# An antibody Fv against an HTH LytTR-type domain-containing protein

A tryptophan on a β-strand, offering a broad aromatic face, is the most distinctive residue of this site on an HTH LytTR-type domain-containing protein from Bacilli. Near it, a short loop of proline, threonine and asparagine turns between two glutamines, with an arginine just beyond.

Target sequence: MKLNIIWNKQKEKDCIDIISHPINQKLVTSWQNQWQQTTTLQAIQPTNQRTLLVALTEIEAIETMGHMSKIRLLSGNDLWLQKKLKELTYLESSGFYRINNSTILNIQQISAFSAGQHARLEVFTKNHQRYIVSRHYAKQIKEHLQ

Starting Fv: VH: QVQLQESGPGLVKPSETLSLTCTVSGFSISKYTLHWVRQAPGKGLEWLGVIFGKSATFYNTPFTSRLTISVDTSKNQFSLKLSSVTAADTAVYYCARLQDDVILHWGQGTLVTVSS VL: EIVLTQSPDFQSVTPKEKVTITCRASQSVRDDLHWYQQKPDQSPKLLIKHASESVSGIPSRFSGSGSGTDFTLTINSLEAEDAATYYCQQDYSSTVTFGQGTKLEIK

Co-folded model of the target and the binder:
Amino acid sequence: MKLNIIWNKQKEKDCIDIISHPINQKLVTSWQNQWQQTTTLQAIQPTNQRTLLVALTEIEAIETMGHMSKIRLLSGNDLWLQKKLKELTYLESSGFYRINNSTILNIQQISAFSAGQHARLEVFTKNHQRYIVSRHYAKQIKEHLQ
Amino acid sequence: QVQLQESGPGLVKPSETLSLTCTVSGFSISKYTLHWVRQAPGKGLEWLGVIFGKSATFYNTPFTSRLTISVDTSKNQFSLKLSSVTAADTAVYYCARLQDDVILHWGQGTLVTVSS
Amino acid sequence: EIVLTQSPDFQSVTPKEKVTITCRASQSVRDDLHWYQQKPDQSPKLLIKHASESVSGIPSRFSGSGSGTDFTLTINSLEAEDAATYYCQQDYSSTVTFGQGTKLEIK
């Protein structure tokens, strides 16, 4: 089985097309299922301790909270995640990048940014939240925004 | 048998810190989400916040700057501290525990009066 | 914040009558709505969980119905011991809210 990748600037930025012979339908369906499995997190609802499957598209930020993390949703609700930030580096493929010692940010939610003091970066989200990207991370984040 | 009991001073002066302790028995405190709820005299129930384990907390929005919930697993206790109190903080305070994703077990409640 | 509005605020009832109390949520809470009874100088007591699920040790005359935004607690054949204040509560969101309460008195 060969995999050929074609880059086309005419495609929508939020769309990936897979074009294949129909005989490969089961294989491509299995890839789609794996993709859907990597687009959610298991998180704890604080008020009832229920485990929720949370879509990454619903998440604005993930912040450290002791031995755990706190998920900030676009809805303004917070959930608990039984993982530390260092265990979440695999989410970079989904647009989640460390911005300082306490925060991973969904860069797809950034609506504006500006230079901050001491080589830091200020970012503003679509939900009108402000975050500070520390000096250590500022270059990498700025490159992803451009 | 699951039991929760609140304790603390019944009178607190304005601008001071209200401090309460919930002593629990019949379960491991670190394994359950634990709540604080209050009720002003003649009024309804108001949720204050939760704690899970030792450090996972979440506070109701009006209280985020004044409220601290903490756990002492060696004493099987969890505590509430509410800073800068006013007469509006006069209430019966309840501690409570979830069972099967719903608040089921309540303490008896303790009245705290904020007065000069 | 999800606001829960109960109706009525107060009701005076004769024993053996059917009583209904409603709770309206400002947005959908699906079935994450629970009912509590509180007698004077007592802690709240869970009556109905998840809109309609029975709770062990609660008399069968208590039942709940509804989903989404509109919920009902029903007391079928009221007993004198049911004089109390009743609260609905949601935990669908990251904050818990209660309704303002419904006080039932016996005539």
């Amino acid at each position: 089985m060969k995999l050929n990748i074609i880059w086309n600037k005419q495609k929508e930025k939020d769309c990936i097309d897979i074009i294949s012979h129909p005989i490969n339908q089961k294989l491509v369906t299995s890839w789609q299922n794996q993709w859907q499995q990597t687009t959610t997190l298991q998180a704890i609802q604080p008020t009832n301790q229920r485990t929720l499957l949370v879509a990454l598209t619903e998440i604005e930020a993930i912040e450290t909270m002791g031995h755990m993390s706190k998920i900030r949703l676009l809805s303004g609700n917070d959930l608990w995640l039984q993982k530390k930030l260092k265990e979440l580096t695999y989410l970079e493929s989904s647009g989640f990048y460390r911005i300082n010692n306490s925060t991973i940010l969904n860069i797809q939610q950034i609506s504006a940014f500006s230079a901050g003091q001491h080589a830091r970066l200020e970012v503003f989200t679509k939900n009108h939240q402000r975050y500070i990207v520390s000096r250590h991370y500022a270059k990498q984040i700025k490159e992803h925004l451009q | 048998q699951v039991q929760l009991q609140e304790s603390g001073p019944g009178l607190v002066k304005p601008s001071e810190t209200l401090s309460l302790t919930c002593t629990v028995s019949g379960f491991s405190i670190s394994k359950y989400t634990l709540h604080w709820v209050r009720q002003a005299p003649g009024k309804g129930l108001e949720w204050l916040g939760v704690i899970f384990g030792k450090s996972a907390t979440f506070y109701n929005t009006p209280f985020t700057s004044r409220l601290t919930i903490s756990v002492d697993t060696s004493k099987n206790q969890f505590s509430l501290k509410l800073s800068s109190v006013t007469a509006a903080d006069t209430a019966v305070y309840y501690c409570a525990r979830l069972q099967d994703d719903v608040i089921l077990h309540w303490g008896q409640g303790t009245l705290v009066t904020v007065s000069s | 914040e999800i606001v829960l509005t109960q109706s009525p605020d107060f009701q005076s009832v004769t024993p053996k009558e059917k009583v209904t109390i409603t709770c309206r949520a400002s947005q959908s809470v699906r079935d994450d709505l629970h009912w509590y009874q509180q007698k004077p100088d007592q802690s709240p007591k869970l009556l109905i969980k998840h809109a309609s699920e029975s709770v062990s040790g609660i008399p069968s005359r208590f039942s709940g119905s509804g989903s989404g935004t509109d919920f009902t607690l029903t007391i079928n054949s009221l007993e004198a011991e049911d004089a109390a204040t009743y609260y609905c509560q949601q935990d669908y969101s990251s904050t818990v809210t209660f309704g303002q309460g419904t006080k039932l008195e016996i005539k």

HC and LC mark residues of the binder's heavy and light chains, and numbered residues without either label belong to the target. Numbering runs sequentially along each chain and follows no antibody scheme. Every structure and outcome here comes from computation, and none from measurement.

In the starting model, LC CDR3 lies along Gln45, Thr47 and Asn48, making hydrogen bonds through its backbone. HC CDR1 meets Gln49, HC CDR2 covers Trp80, and HC Asp101 and LC Asp32 form salt bridges with Arg50.

## 1. HC V102T

HC V102T, in CDR3, is predicted to be neutral. Neither valine nor the similarly shaped threonine keeps a consistent contact with the target, so the added hydroxyl has no evident partner there. Packing shifts elsewhere, including around Gln49, without net effect, and the starting design is kept.

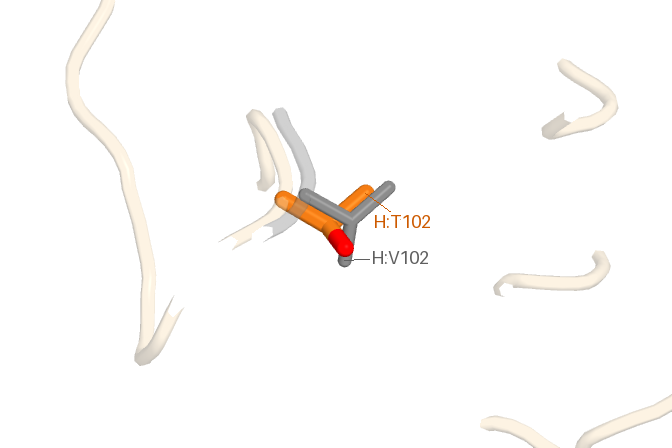
HC V102T is shown with the old side chain in gray and the new one in orange, with no target residue (blue in these close-ups) near enough to draw. Each close-up shows one of several predicted models, with close polar atoms joined by dashes; the text follows the consensus of the predictions, so the two can differ.

## 2. LC V96K

The modelled interface deteriorates with LC V96K, and the mutation is dropped. This CDR3 valine rests against Thr47, whereas the lysine variant cannot be placed reliably on the target. A long, charged side chain probably fits poorly in that space, although there are no dependable new contacts to confirm it.

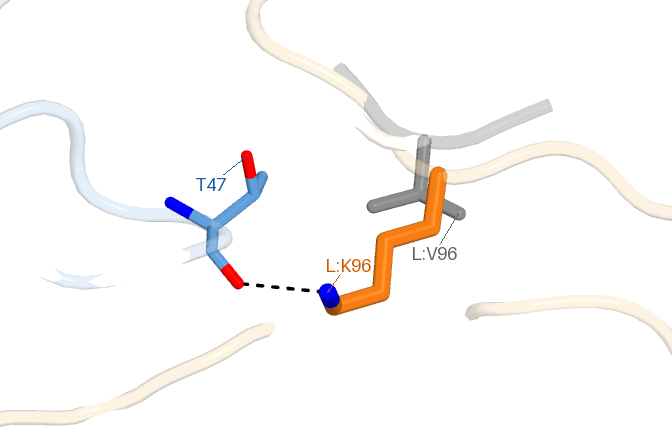
LC V96K is shown beside target Thr47.

## 3. HC S55M

Predicted affinity holds steady with HC S55M, in CDR2. Serine only grazes Met65, Gly66 and His67, and the longer methionine settles against Gly66, while HC Thr33 loses its packing on Gln49. Extra nonpolar surface at this edge of the site seems to offer little overall, and serine stays.

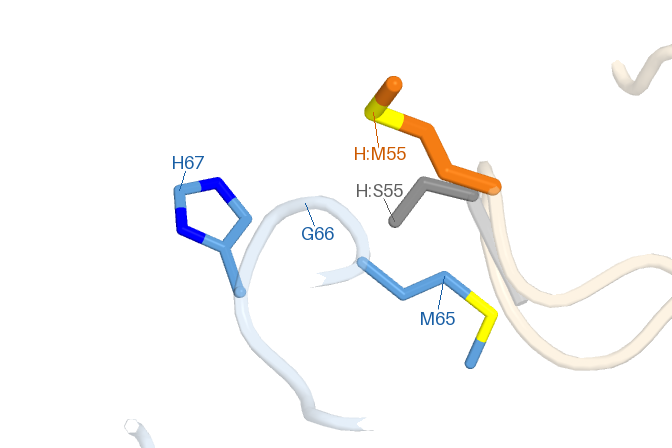
HC S55M is shown with target Met65, Gly66 and His67.

## 4. HC L98D

HC L98D brings a large predicted loss. The CDR3 leucine lies against Asn48 and Gln49, and with aspartate the model finds no convincing binding arrangement. Although those target residues are polar, they can still pack against a hydrocarbon side chain. Aspartate likely gives up that fit and adds a charge that is costly to shield from water. Leucine is retained.

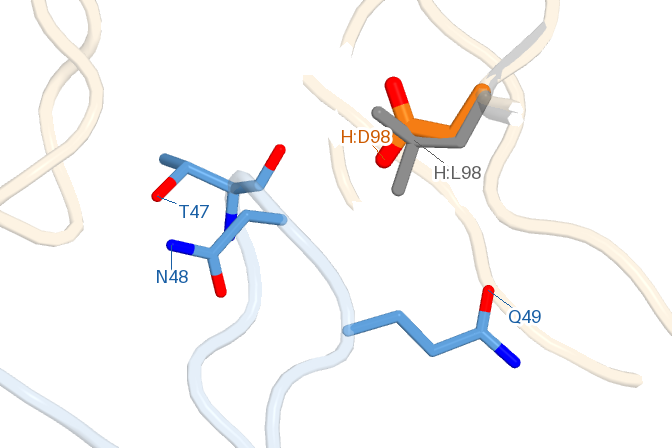
HC L98D is laid onto the earlier design's pose, with target Thr47, Asn48 and Gln49.

## 5. HC D101Y

With HC D101Y, in CDR3, the modelled interface improves, and this variant becomes the best design so far. Aspartate packs against Asn48 and pairs with the charge of Arg50, while tyrosine lies against Gln49 and Arg50. Elsewhere, LC His50 gains a hydrogen bond to Arg50, and the backbone hydrogen bond from HC Lys31 to Gln49 disappears.

Aromatic rings pack well against flat amide and guanidinium groups. That contact, with the new hydrogen bond, plausibly outweighs a salt bridge that must compete with water.

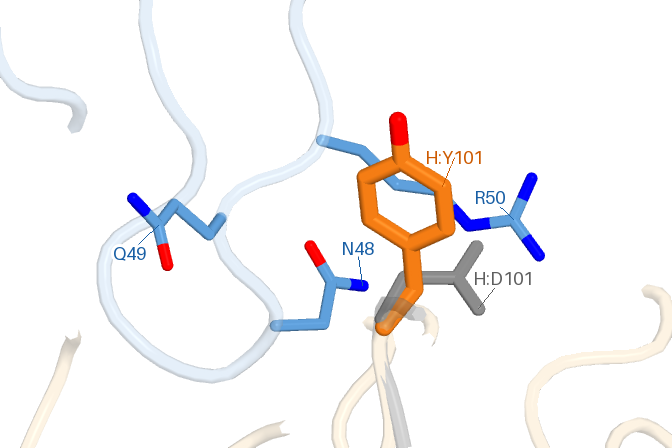
HC D101Y is shown with target Asn48, Gln49 and Arg50.

## 6. LC Y92F

Added to the design carrying HC Tyr101, LC Y92F leaves predicted affinity about where it was. This CDR3 position bonds to Gln45 through its backbone, which phenylalanine does just as tyrosine does. The hydroxyl appears dispensable, but the mutation is not carried forward.

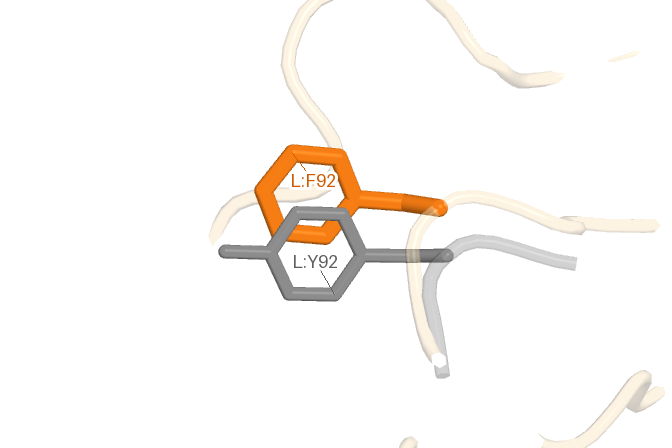
LC Y92F is shown with no target residue close enough to draw.

## 7. HC L98G

Predicted affinity falls sharply with HC L98G. Glycine removes the side chain that meets Asn48 and Gln49, and no trustworthy pose emerges. Since aspartate also fares badly, the loss of leucine's packing is a likelier common cause than charge alone. Glycine may also loosen the CDR3 loop. Leucine stays.

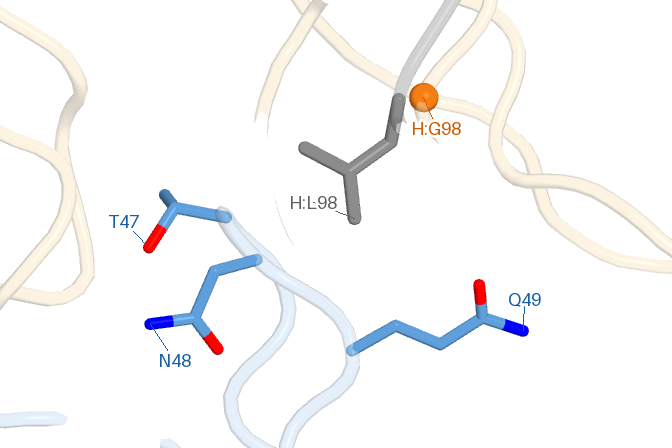
HC L98G is shown with target Thr47, Asn48 and Gln49.

## 8. LC T95D

LC T95D, in CDR3, is predicted to be deleterious and is set aside. Threonine makes only glancing contact with Thr47, and the variant's placement is too uncertain to read, so the contacts do not explain the result. An unfavorable charge or an altered loop shape is possible.

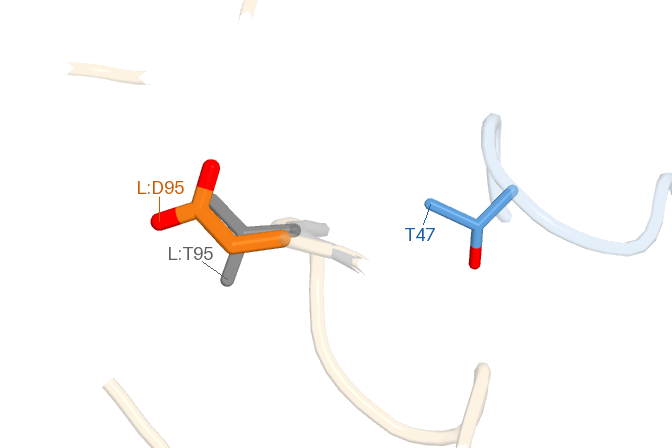
LC T95D is shown near target Thr47.

## 9. HC T33F

A large predicted gain follows HC T33F, in CDR1, which joins HC D101Y in the best design so far. Threonine offers a hydrogen bond to Gln49. Phenylalanine gives that up and packs against Ile44, Pro46, Gln49 and Trp80. In addition, LC Asp32 gains packing on Arg50, while HC His35 eases away from Thr47.

Isoleucine, proline and tryptophan form a nonpolar patch well suited to an aromatic ring. Covering it with a side chain of greater reach is the likely source of the gain.

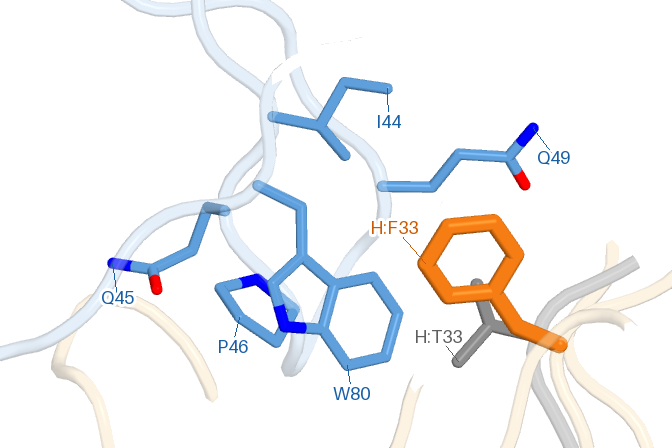
HC T33F is shown with target Ile44, Gln45, Pro46, Gln49 and Trp80.

## 10. LC D91A

LC D91A, in CDR3, produces neither a predicted gain nor a loss, and aspartate stays. Alanine preserves the backbone hydrogen bonds to Thr47 and Asn48 and the packing on Thr47, but no longer packs against Asn48. HC Phe58 picks up contact with Thr47, and LC Asp32 loses its packing and salt bridge with Arg50. The backbone at this position seems to matter more than the carboxylate.

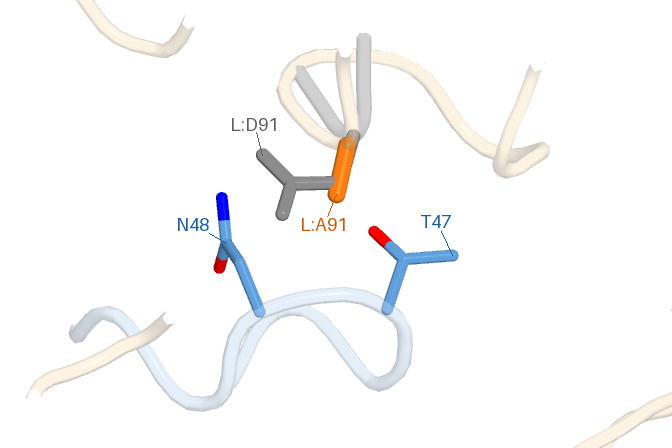
LC D91A is shown with target Thr47 and Asn48.

## 11. LC Y92F

Now tested with HC Phe33 in place, LC Y92F is again predicted to be neutral. The backbone hydrogen bond to Gln45 persists with either ring, supporting the view that the hydroxyl contributes little. Tyrosine is kept.

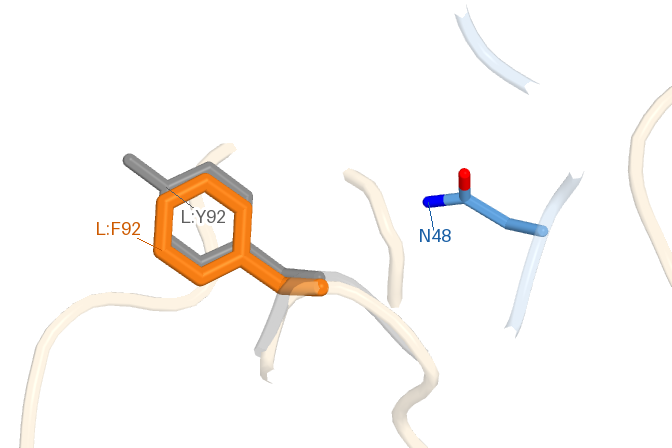
LC Y92F is shown near target Asn48.

## 12. HC H35Y

HC H35Y, in CDR1, results in a predicted loss and is not adopted. Histidine only brushes Thr47 in the best design so far, whereas tyrosine forms a hydrogen bond to that residue's backbone. HC Phe58 gains packing on Thr47 and LC Ser93 a backbone bond to Gln45, but HC Trp47 loses its packing on Thr47, and HC Leu98 its packing on Gln49. The larger ring may displace its neighbors at a cost that the new contacts do not repay.

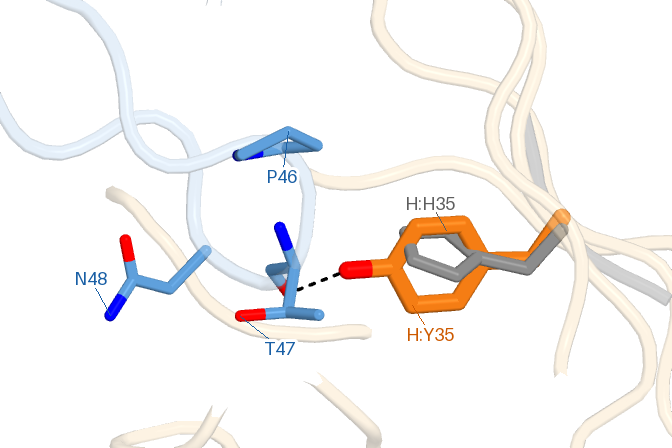
HC H35Y is shown with target Pro46, Thr47 and Asn48.

## 13. LC V96A

The modelled interface is about as favorable with LC V96A as without it, so valine remains. Alanine scarcely reaches Thr47, but HC His35 closes against that residue, and LC Ser94 gains backbone hydrogen bonds to Gln45 and Asn77. Packing is lost between HC Phe52 and Met68 and between LC Asp32 and Arg50. The surroundings appear able to compensate for a smaller side chain.

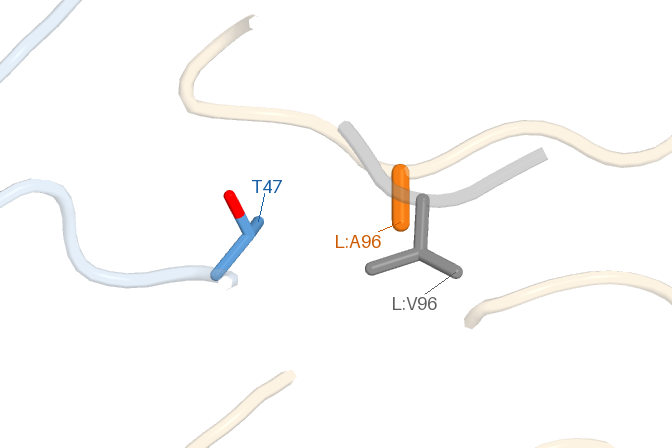
LC V96A is shown beside target Thr47.

## 14. LC V96P

LC V96P makes no clear difference to predicted affinity and is not retained. Proline keeps valine's contact with Thr47, and HC His35 and HC Phe58 also pack there, while some packing on Pro46, Asp78 and Arg50 is lost. Taken with alanine and lysine, this suggests that the position accepts compact nonpolar residues more readily than a long, charged one.

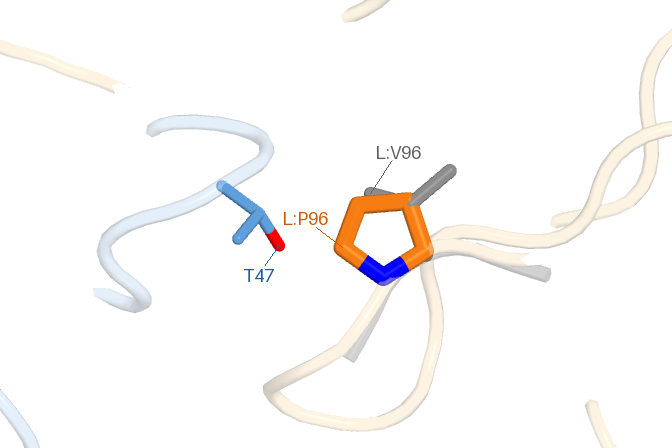
LC V96P is shown with target Thr47.

## 15. HC F58Q

Predicted affinity rises with HC F58Q, in CDR2, and the mutation is carried forward. Glutamine keeps phenylalanine's packing against Pro46 and Asp78 and adds hydrogen bonds to Lys70 and Asp78. Backbone hydrogen bonds also appear from HC Thr57 to Lys70 and from LC Ser94 to Asn77. HC His35 regains packing on Thr47, while HC Phe52 loses it on Met68 and LC Asp32 on Arg50.

An amide can both donate and accept hydrogen bonds, which probably suits this charged part of the target better than a phenyl ring does.

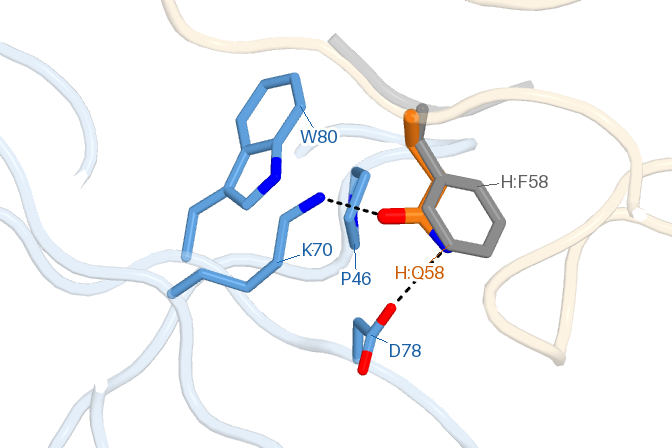
HC F58Q is shown with target Pro46, Lys70, Asp78 and Trp80.

## The resulting design and what the target favors

The best design overall combines HC T33F, HC F58Q and HC D101Y. Its interface is modelled with confidence and represents a large predicted gain over the start.

Final Fv: VH: QVQLQESGPGLVKPSETLSLTCTVSGFSISKYFLHWVRQAPGKGLEWLGVIFGKSATQYNTPFTSRLTISVDTSKNQFSLKLSSVTAADTAVYYCARLQDYVILHWGQGTLVTVSS VL: EIVLTQSPDFQSVTPKEKVTITCRASQSVRDDLHWYQQKPDQSPKLLIKHASESVSGIPSRFSGSGSGTDFTLTINSLEAEDAATYYCQQDYSSTVTFGQGTKLEIK

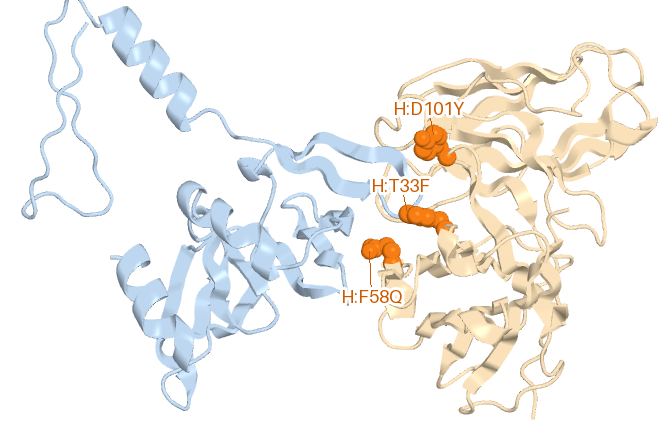
The whole final complex is shown with the target in pale blue, the binder in pale orange and the side chains of HC Phe33, HC Gln58 and HC Tyr101 as orange spheres.

The predictions favor an aromatic ring at HC position 33 to cover Ile44, Pro46 and Trp80, with HC Val50, HC Phe52 and HC Ala56 completing the packing around the tryptophan. They favor tyrosine over aspartate at HC position 101, against Gln49 and Arg50, and a polar amide at HC position 58, beside Lys70 and Asp78. HC position 98 appears to need the nonpolar bulk of leucine against Asn48 and Gln49.

LC CDR3 holds Gln45, Thr47, Asn48 and Asn77 largely through backbone hydrogen bonds, which may explain its tolerance of the mutations tried at LC positions 91 and 92. A compact nonpolar residue is enough at LC position 96.

The predictions argue against aspartate or glycine in place of HC Leu98, and against adding charge or bulk around Thr47, as LC Asp95, LC Lys96 and HC Tyr35 do. Around that loop, they favor preserving the existing fit, even when a larger side chain offers another hydrogen bond.